Side-chain substitutions in an antibody Fv directed at a DUF4440 protein

The target is a DUF4440 domain-containing protein from Bacteroidota.

Target sequence: MKDQIMTNKQQIELVMTAFVKAGDNSDINLLDVVLHEDFRVTSNRFMGTSGVTVIDKKQYIANVRKGVFGGIPRKMKIESINYCESIANVTLRLESAENHFVSYNSLFLDFDNRWKLIHNLAVVNAK

Starting Fv, with heavy (HC) and light (LC) chains each numbered sequentially: VH: EVQLVQSGAEVKKPGSSVKVSCKASGGFFRVEGISWVRQAPGQGLEWMGGIIVLYGRANYAQKFQGRVTITADESTSTAYMELSSLRSEDTAVYYCARELVQALPLDSWGQGTLVTVSS VL: NFMLTQPHSVSESPGKTVTISCTRSSGSFRNHTVYWYQQRPGSAPTTVIRRDNKRLSGVPDRFSGSIDSSSNSASLTISGLKTEDEADYYCQSADGSGTILVFGGGTKLTVL

Folding the sequences together gives this model.
């Protein structure tokens, strides 16, 4: 029987799925381990505001804990996964009851040999 | 937050098998790793094996290879550990625990299931 | 194919500092794979250190972890000891592939 060593693509898929579903379920511990310490979310014109909004890992986790982000089930579709050595890009489409999401995600293979999400660039549109 | 609730205590005879269940809630079961850890009376923690639910394949400690089977049923959000050919030294409390993504810490633990093997 | 060795017991007075060691028998410790668990009698274990030096949410600042590569050991340090810290403590690590987990033998901490 072959050992359960996942390929890089499978690991990246697991990290992205865990990121989305940790948010949906307000699972702070899971979120903390899949996000790189230097994680950022960047949004342009978020919720109709002018300009660029940047949220770091600490702020993102705090917003999930407070219920400002997440806590709502979303269907997800991974549109593409591309990786080279220690970097990866993933395009996601997400759908909740009230919103459509598109995000471009960057991941690093960190020094502990685990893939971690380091950047999320997203747009959210009401249905 | 993830919660794990295990099946109740069991008394078994030598040579039989036991199957302990672990029902998860509060998370997305499919991306979870579930580990099984036992503790004999007065002894330390001993990892038996684990499964990542999304890919459905289990890994086992060499000591238990061939005697333990770990499975998961995504539709009921339940993991199972079955230990066969029971002996008196298998008397222990059996815990399930959530393994955060691929050999990361066990962050949420079930309440434990006492299995007593007696003649 | 490795063992984690801990002292069987340690004790110290309230308010003092204690260090619990965890030594890997073969191969190098991998950074970021050492985890620490606390278990009070009759209870399931709880996770104290998520990595060699990171506490889980709700764990007091007086708990810290470290790794010493030269001695191939990890340490859990508890400062400002309280009687509620009396418990069994286990270190845990994984093999090179990250698929097999190994626990140390456990250390009984007594606060006198």
């Amino acid at each position: 029987m072959k050992d359960q060593i996942m390929t890089n693509k499978q690991q990246i898929e697991l990290v992205m799925t865990a990121f989305v579903k940790a948010g949906d379920n307000s699972d702070i511990n899971l979120l903390d381990v899949v996000l790189h310490e230097d994680f950022r979310v960047t949004s342009n014109r978020f919720m109709g505001t002018s300009g660029v909004t940047v949220i770091d890992k600490k702020q993102y986790i705090a917003n999930v804990r407070k219920g400002v982000f997440g806590g709502i089930p979303r269907k997800m579709k991974i549109e593409s996964i591309n990786y080279c050595e220690s970097i990866a890009n993933v395009t996601l489409r997400l759908e909740s009851a009230e919103n459509h999401f598109v995000s471009y995600n960057s991941l690093f293979l960190d020094f502990d040999n685990r893939w971690k999400l380091i950047h999320n660039l997203a747009v959210v549109n009401a249905k | 937050e993830v919660q794990l609730v295990q099946s109740g205590a069991e008394v078994k005879k030598p040579g039989s098998s036991v199957k302990v269940s672990c029902k998860a809630s509060g998370g997305f079961f499919r991306v979870e790793g579930i580990s099984w850890v036992r503790q004999a009376p007065g002894q330390g923690l001993e990892w038996m094996g684990g499964i990542i639910v999304l890919y459905g394949r289990a890994n086992y400690a060499q000591k238990f290879q061939g005697r333990v089977t770990i499975t998961a049923d995504e539709s009921t959000s339940t993991a199972y550990m079955e230990l066969s050919s029971l002996r008196s030294e298998d008397t222990a409390v059996y815990y399930c625990a959530r393994e955060l993504v691929q050999a990361l810490p066990l962050d949420s633990w079930g309440q434990g299931t006492l299995v007593t093997v007696s003649s | 194919n490795f063992m984690l060795t801990q002292p069987h017991s340690v004790s110290e007075s309230p308010g003092k500092t204690v260090t619990i060691s965890c030594t890997r028998s073969s191969g190098s410790f991998r950074n970021h794979t050492v985890y620490w668990y606390q278990q009070r009698p009759g209870s399931a274990p709880t996770t104290v250190i998520r990595r060699d030096n990171k506490r889980l949410s709700g764990v007091p600042d007086r708990f810290s972890g470290s790794i010493d590569s030269s001695s191939n050991s990890a340490s859990l340090t508890i400062s400002g000891l309280k009687t509620e810290d009396e418990a069994d403590y286990y270190c845990q690590s994984a093999d090179g592939s990250g698929t097999i987990l190994v626990f140390g033998g456990g250390t009984k901490l007594t606060v006198l």

All structures and binding effects described here are computed predictions, not experimental measurements.

The first step, LC R50Y, exchanges a positively charged framework residue for a neutral aromatic one. The starting Fv cannot be placed reliably on the target, so LC Arg50 has no assignable partners. Predicted affinity is lower, and the start remains the parent sequence. The variant's placement is also uncertain, leaving the cause open.

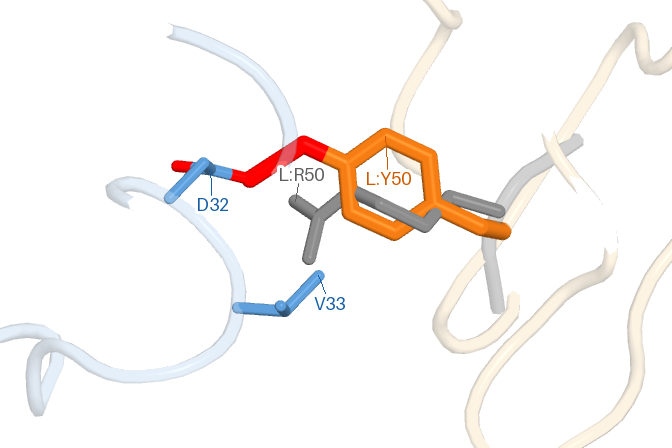
LC R50Y is shown with target Asp32 and Val33, with the old side chain in gray, the new one in orange and target residues in blue. These views use one predicted model apiece and draw its polar contacts as dashes; the text counts only contacts that most of the models share.

HC R98H replaces a CDR-H3 arginine, its contacts likewise undefined, with a shorter, mostly uncharged histidine. The substitution is expected to hurt and is dropped. Lost reach or charge may matter, although no dependable complex emerges to show this.

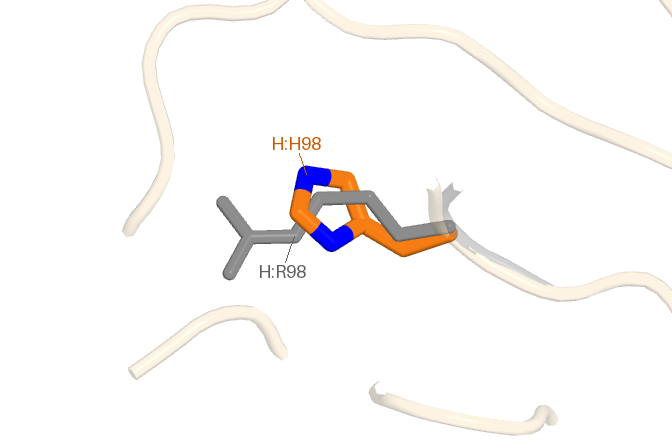
HC R98H is shown with the old binder superimposed on the new pose and no target residue near enough to draw.

In CDR-H1, HC V31Q puts a longer, polar amide in place of a compact valine with no established partners. The modelled interface deteriorates. The binding mode stays unresolved, so no particular contact can be blamed.

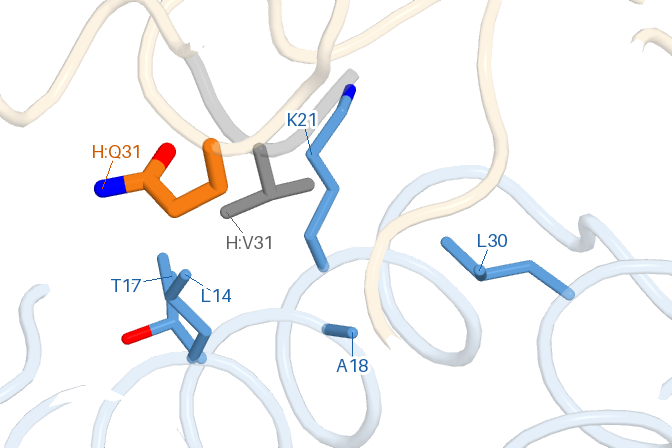
HC V31Q is shown with target Leu14, Thr17, Ala18, Lys21 and Leu30.

HC L104I alters a CDR-H3 leucine whose surroundings are uncertain, moving its branch point closer to the backbone. Predicted affinity falls. Isoleucine has no reliable contacts either, but since the two residues are similar in size and hydrophobicity, shape or backbone preference is the likelier cause.

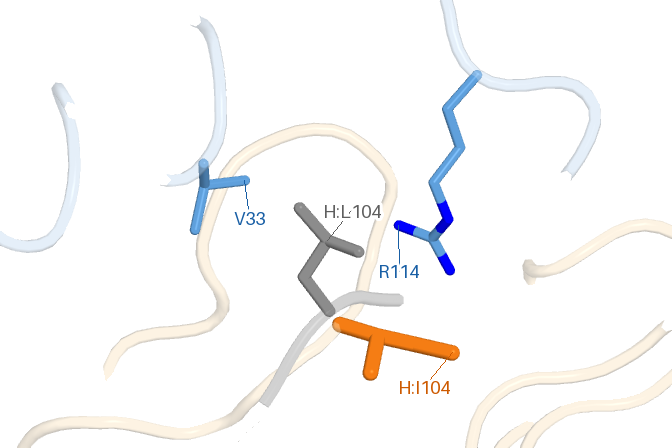
HC L104I is shown with target Val33 and Arg114.

The next step, HC V31L, returns to the CDR-H1 valine and enlarges it without adding polarity. This is expected to hurt, and the orientation of the Fv remains unclear. Because both glutamine and leucine fall short of valine, the position may prefer a small side chain.

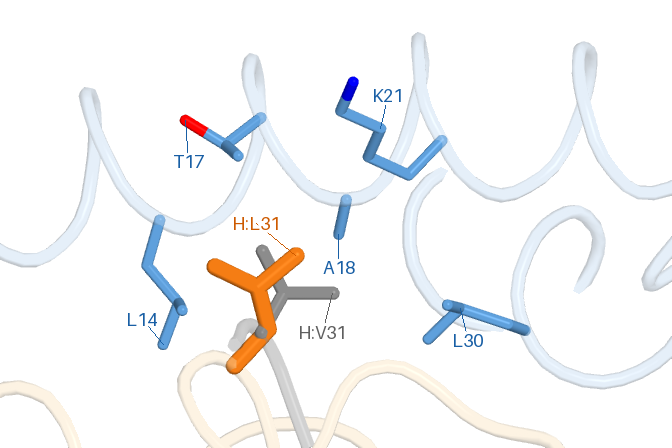
HC V31L is shown among target Leu14, Thr17, Ala18, Lys21 and Leu30.

HC Q102F trades a CDR-H3 glutamine, with no defined contacts in the parent sequence, for an aromatic ring. The result is lower predicted affinity. Added bulk or lost hydrogen bonding could be responsible, but the model is too uncertain to distinguish them.

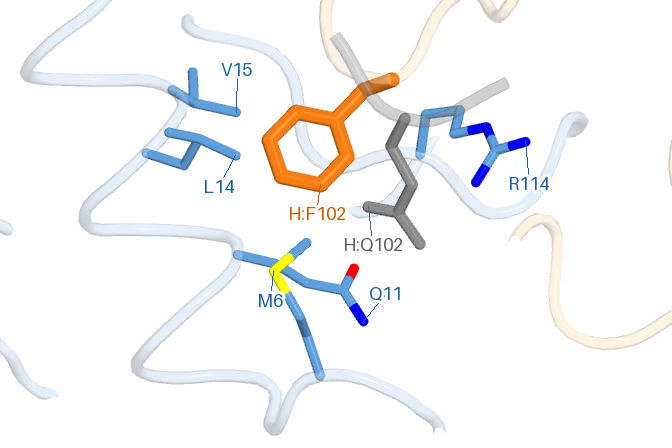
HC Q102F is shown with target Met6, Gln11, Leu14, Val15 and Arg114.

HC F28L removes an aromatic ring from CDR-H1, again at a position without assigned partners. The modelled interface deteriorates, and the parent sequence is still the starting Fv. Leucine offers less packing surface, though without a settled complex this explanation is conjecture.

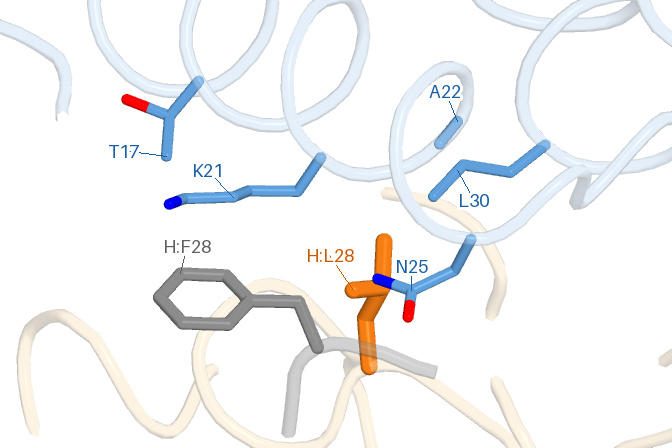
HC F28L is shown with target Thr17, Lys21, Ala22, Asn25 and Leu30.

In CDR-H2, HC L54M replaces a branched leucine of undetermined contacts with a longer, unbranched methionine. Predicted affinity is much higher, and the variant becomes the parent sequence. The Fv now takes a defined position, with HC Met54 against Leu14 on a target helix. A flexible thioether side chain may conform to this nonpolar surface better than leucine does, although that contact alone hardly explains so large an effect.

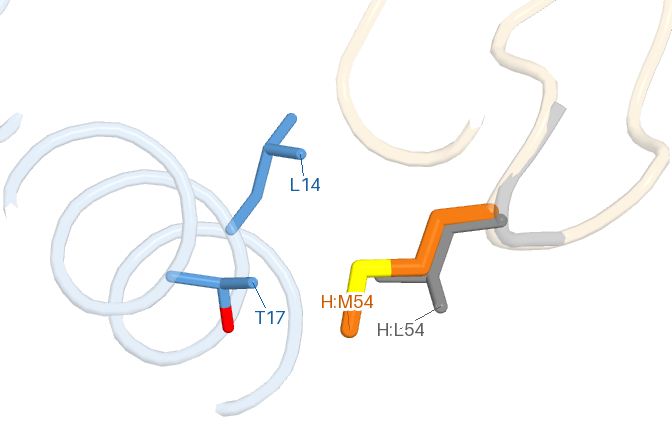
HC L54M is shown with target Leu14 and Thr17.

HC L100S shortens a CDR-H3 leucine that rests against target Asn29, Leu30 and Val33. The modelled interface deteriorates sharply, and leucine is retained. With serine, the Fv no longer docks reliably. A small hydroxyl side chain probably cannot cover this largely hydrophobic helical patch, suggesting that the leucine acts as an anchor.

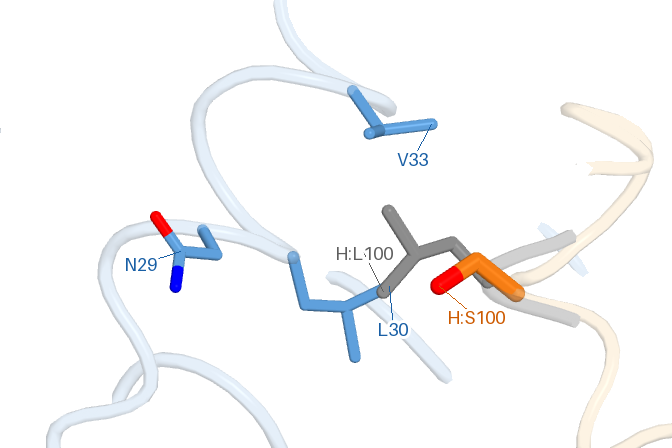
HC L100S is shown with target Asn29, Leu30 and Val33.

Further along CDR-H3, HC D107H replaces an aspartate that hydrogen-bonds to target Asn29. Predicted affinity is essentially unchanged, and the parent sequence stands. Histidine preserves the hydrogen bond and also lies against Asn29. A polar partner seems sufficient here, with or without a negative charge.

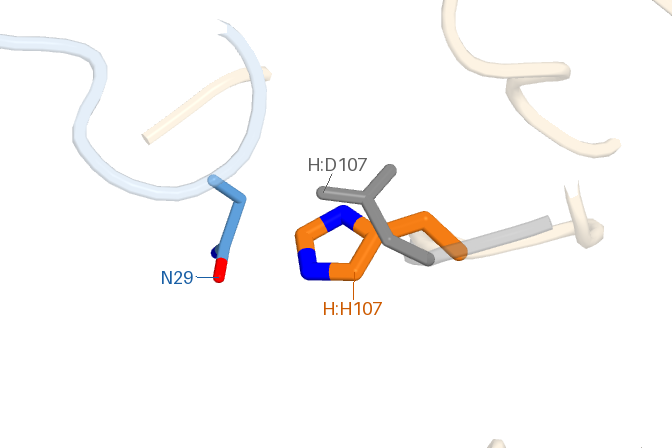
HC D107H is shown with target Asn29.

HC P105M changes a CDR-H3 proline that makes no persistent contact with the target. The substitution is expected to help and is carried forward. Methionine makes no lasting contact either, but other residues rearrange. HC Gln102 gains a hydrogen bond to target Gln11 and packing against Val15, while giving up Met6 and a backbone hydrogen bond to Arg114. HC Ile52 now meets target Met6, and HC Leu104 leaves target Val33. The benefit is presumably indirect, with removal of the proline ring letting the loop settle differently.

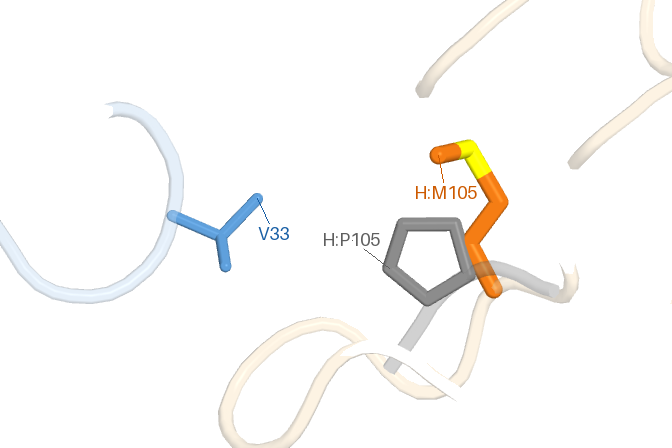
HC P105M is shown with target Val33.

HC Y55N removes a CDR-H2 tyrosine that lies against target Met6 and Gln10 and hydrogen-bonds to Glu13 and the Gln10 backbone. The modelled interface is about as favorable as before, and the substitution is not kept. Asparagine instead bonds to the backbone of target Ile5. Elsewhere, HC Phe28 gains contact with target Thr17, while HC Met54 loses target Glu13 and HC Gln65 loses target Met1. The gains may offset the losses, so even a well-connected residue can be replaceable.

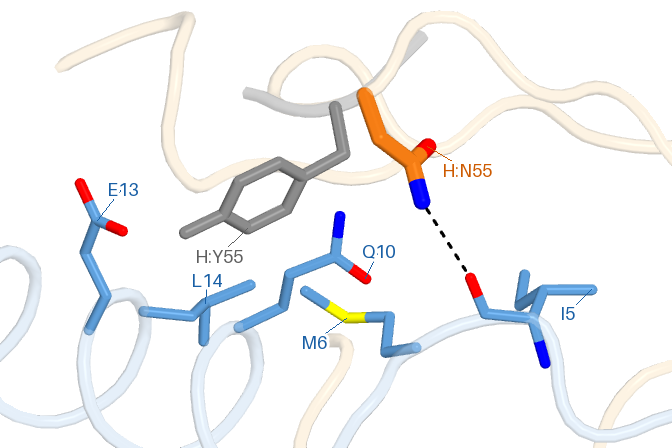
HC Y55N is shown with target Ile5, Met6, Gln10, Glu13 and Leu14.

HC M54L restores leucine where methionine now touches target Glu13 and Leu14. Predicted affinity is lower, so methionine stays. Leucine keeps Leu14 but not Glu13, and HC Gln65 parts from target Met1. The same losses were tolerated in the preceding step, so they are an incomplete explanation. Both directions of this exchange favor methionine, perhaps for its fit around Leu14.

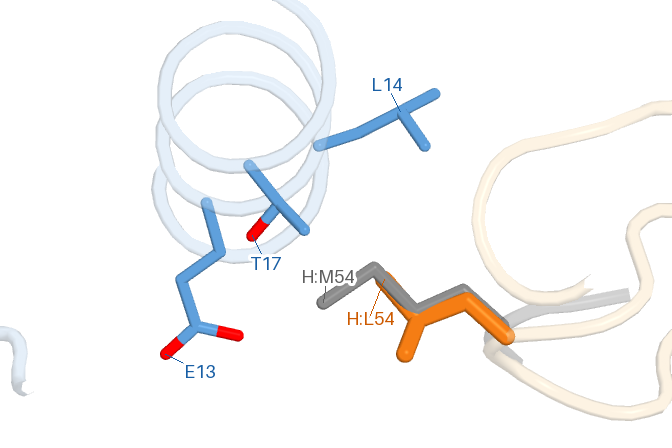
HC M54L is shown with target Glu13, Leu14 and Thr17.

Also in CDR-H2, HC R57I replaces an arginine that hydrogen-bonds to target Gln10. The modelled interface improves, giving a new parent sequence. Isoleucine nestles against Gln4 and Met6 in the target's N-terminal loop, while HC Gln102 shifts its packing from target Arg114 to Val33 and Val34. Compact nonpolar contact may be worth more here than a hydrogen bond from a flexible, strongly solvated charge.

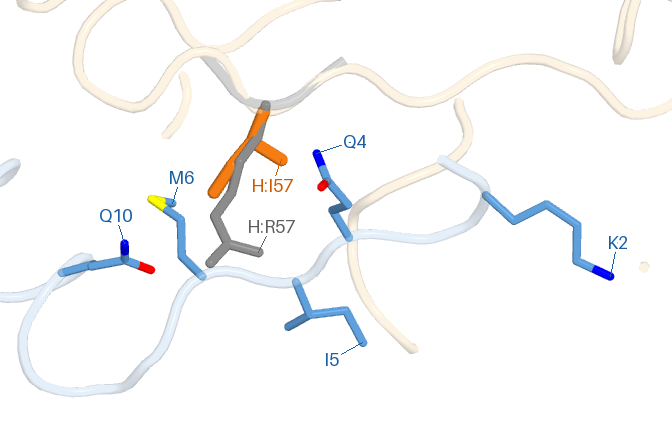
HC R57I is shown with target Lys2, Gln4, Ile5, Met6 and Gln10.

In CDR-L3, LC S97L enlarges a serine that only grazes target Ile5 and Arg114. Predicted affinity hardly moves, and serine is retained. Leucine does pack against Ile5, but this loop contact may be too exposed to contribute much.

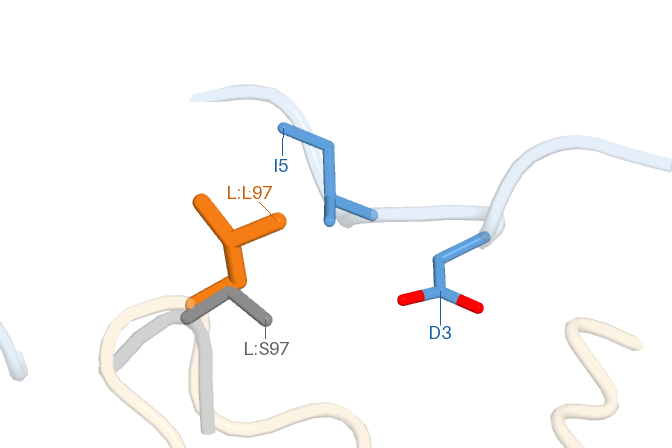
LC S97L is shown with target Asp3 and Ile5.

The best design in the series carries HC L54M/R57I/P105M and an unchanged LC. Its interface is confidently modelled, and its predicted affinity is much higher than that of the start.

Final Fv: VH: EVQLVQSGAEVKKPGSSVKVSCKASGGFFRVEGISWVRQAPGQGLEWMGGIIVMYGIANYAQKFQGRVTITADESTSTAYMELSSLRSEDTAVYYCARELVQALMLDSWGQGTLVTVSS VL: NFMLTQPHSVSESPGKTVTISCTRSSGSFRNHTVYWYQQRPGSAPTTVIRRDNKRLSGVPDRFSGSIDSSSNSASLTISGLKTEDEADYYCQSADGSGTILVFGGGTKLTVL

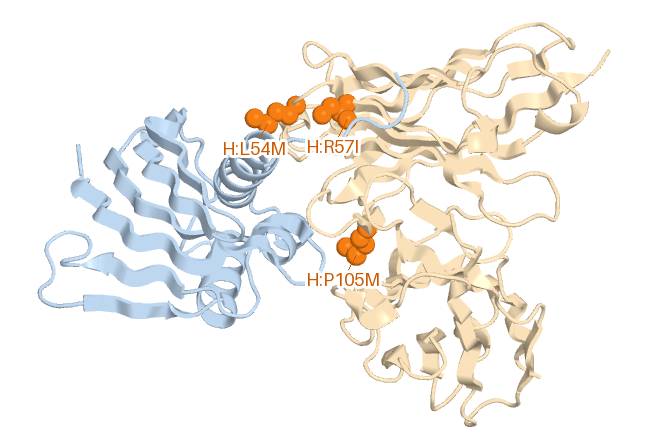
The final complex is shown with the target in pale blue, the binder in pale orange and side chains that differ from the start as orange spheres.

The predictions favor a binder that covers the target's helical surface with well-fitted nonpolar side chains. The strongest cases are methionine at HC 54, against target Leu14, and leucine at HC 100, against target Asn29, Leu30 and Val33. The final model also suggests why several original residues are preferred. Small HC Val31 fits against target Leu14, Thr17 and Ala18, aromatic HC Phe28 lies on target Lys21, and HC Leu104 meets target Arg114. At the target's N-terminal loop, isoleucine is favored over arginine at HC 57. Methionine is favored over proline at HC 105, apparently for its effect on CDR-H3.

Among polar residues, the predictions favor keeping HC Arg98 and LC Arg50, which in the final model form salt bridges with target Asp27 and Asp32, respectively. HC 55 and HC 107 tolerate the alternative hydrogen-bonding residues tried, and extra hydrophobic bulk at LC 97 brings no clear gain. The changes to avoid are serine at HC 100 and leucine at HC 54. On the less certain evidence of variants without a defined binding mode, the predictions also disfavor larger residues at HC 31, leucine at HC 28, phenylalanine at HC 102, isoleucine at HC 104 and loss of either salt-bridging arginine.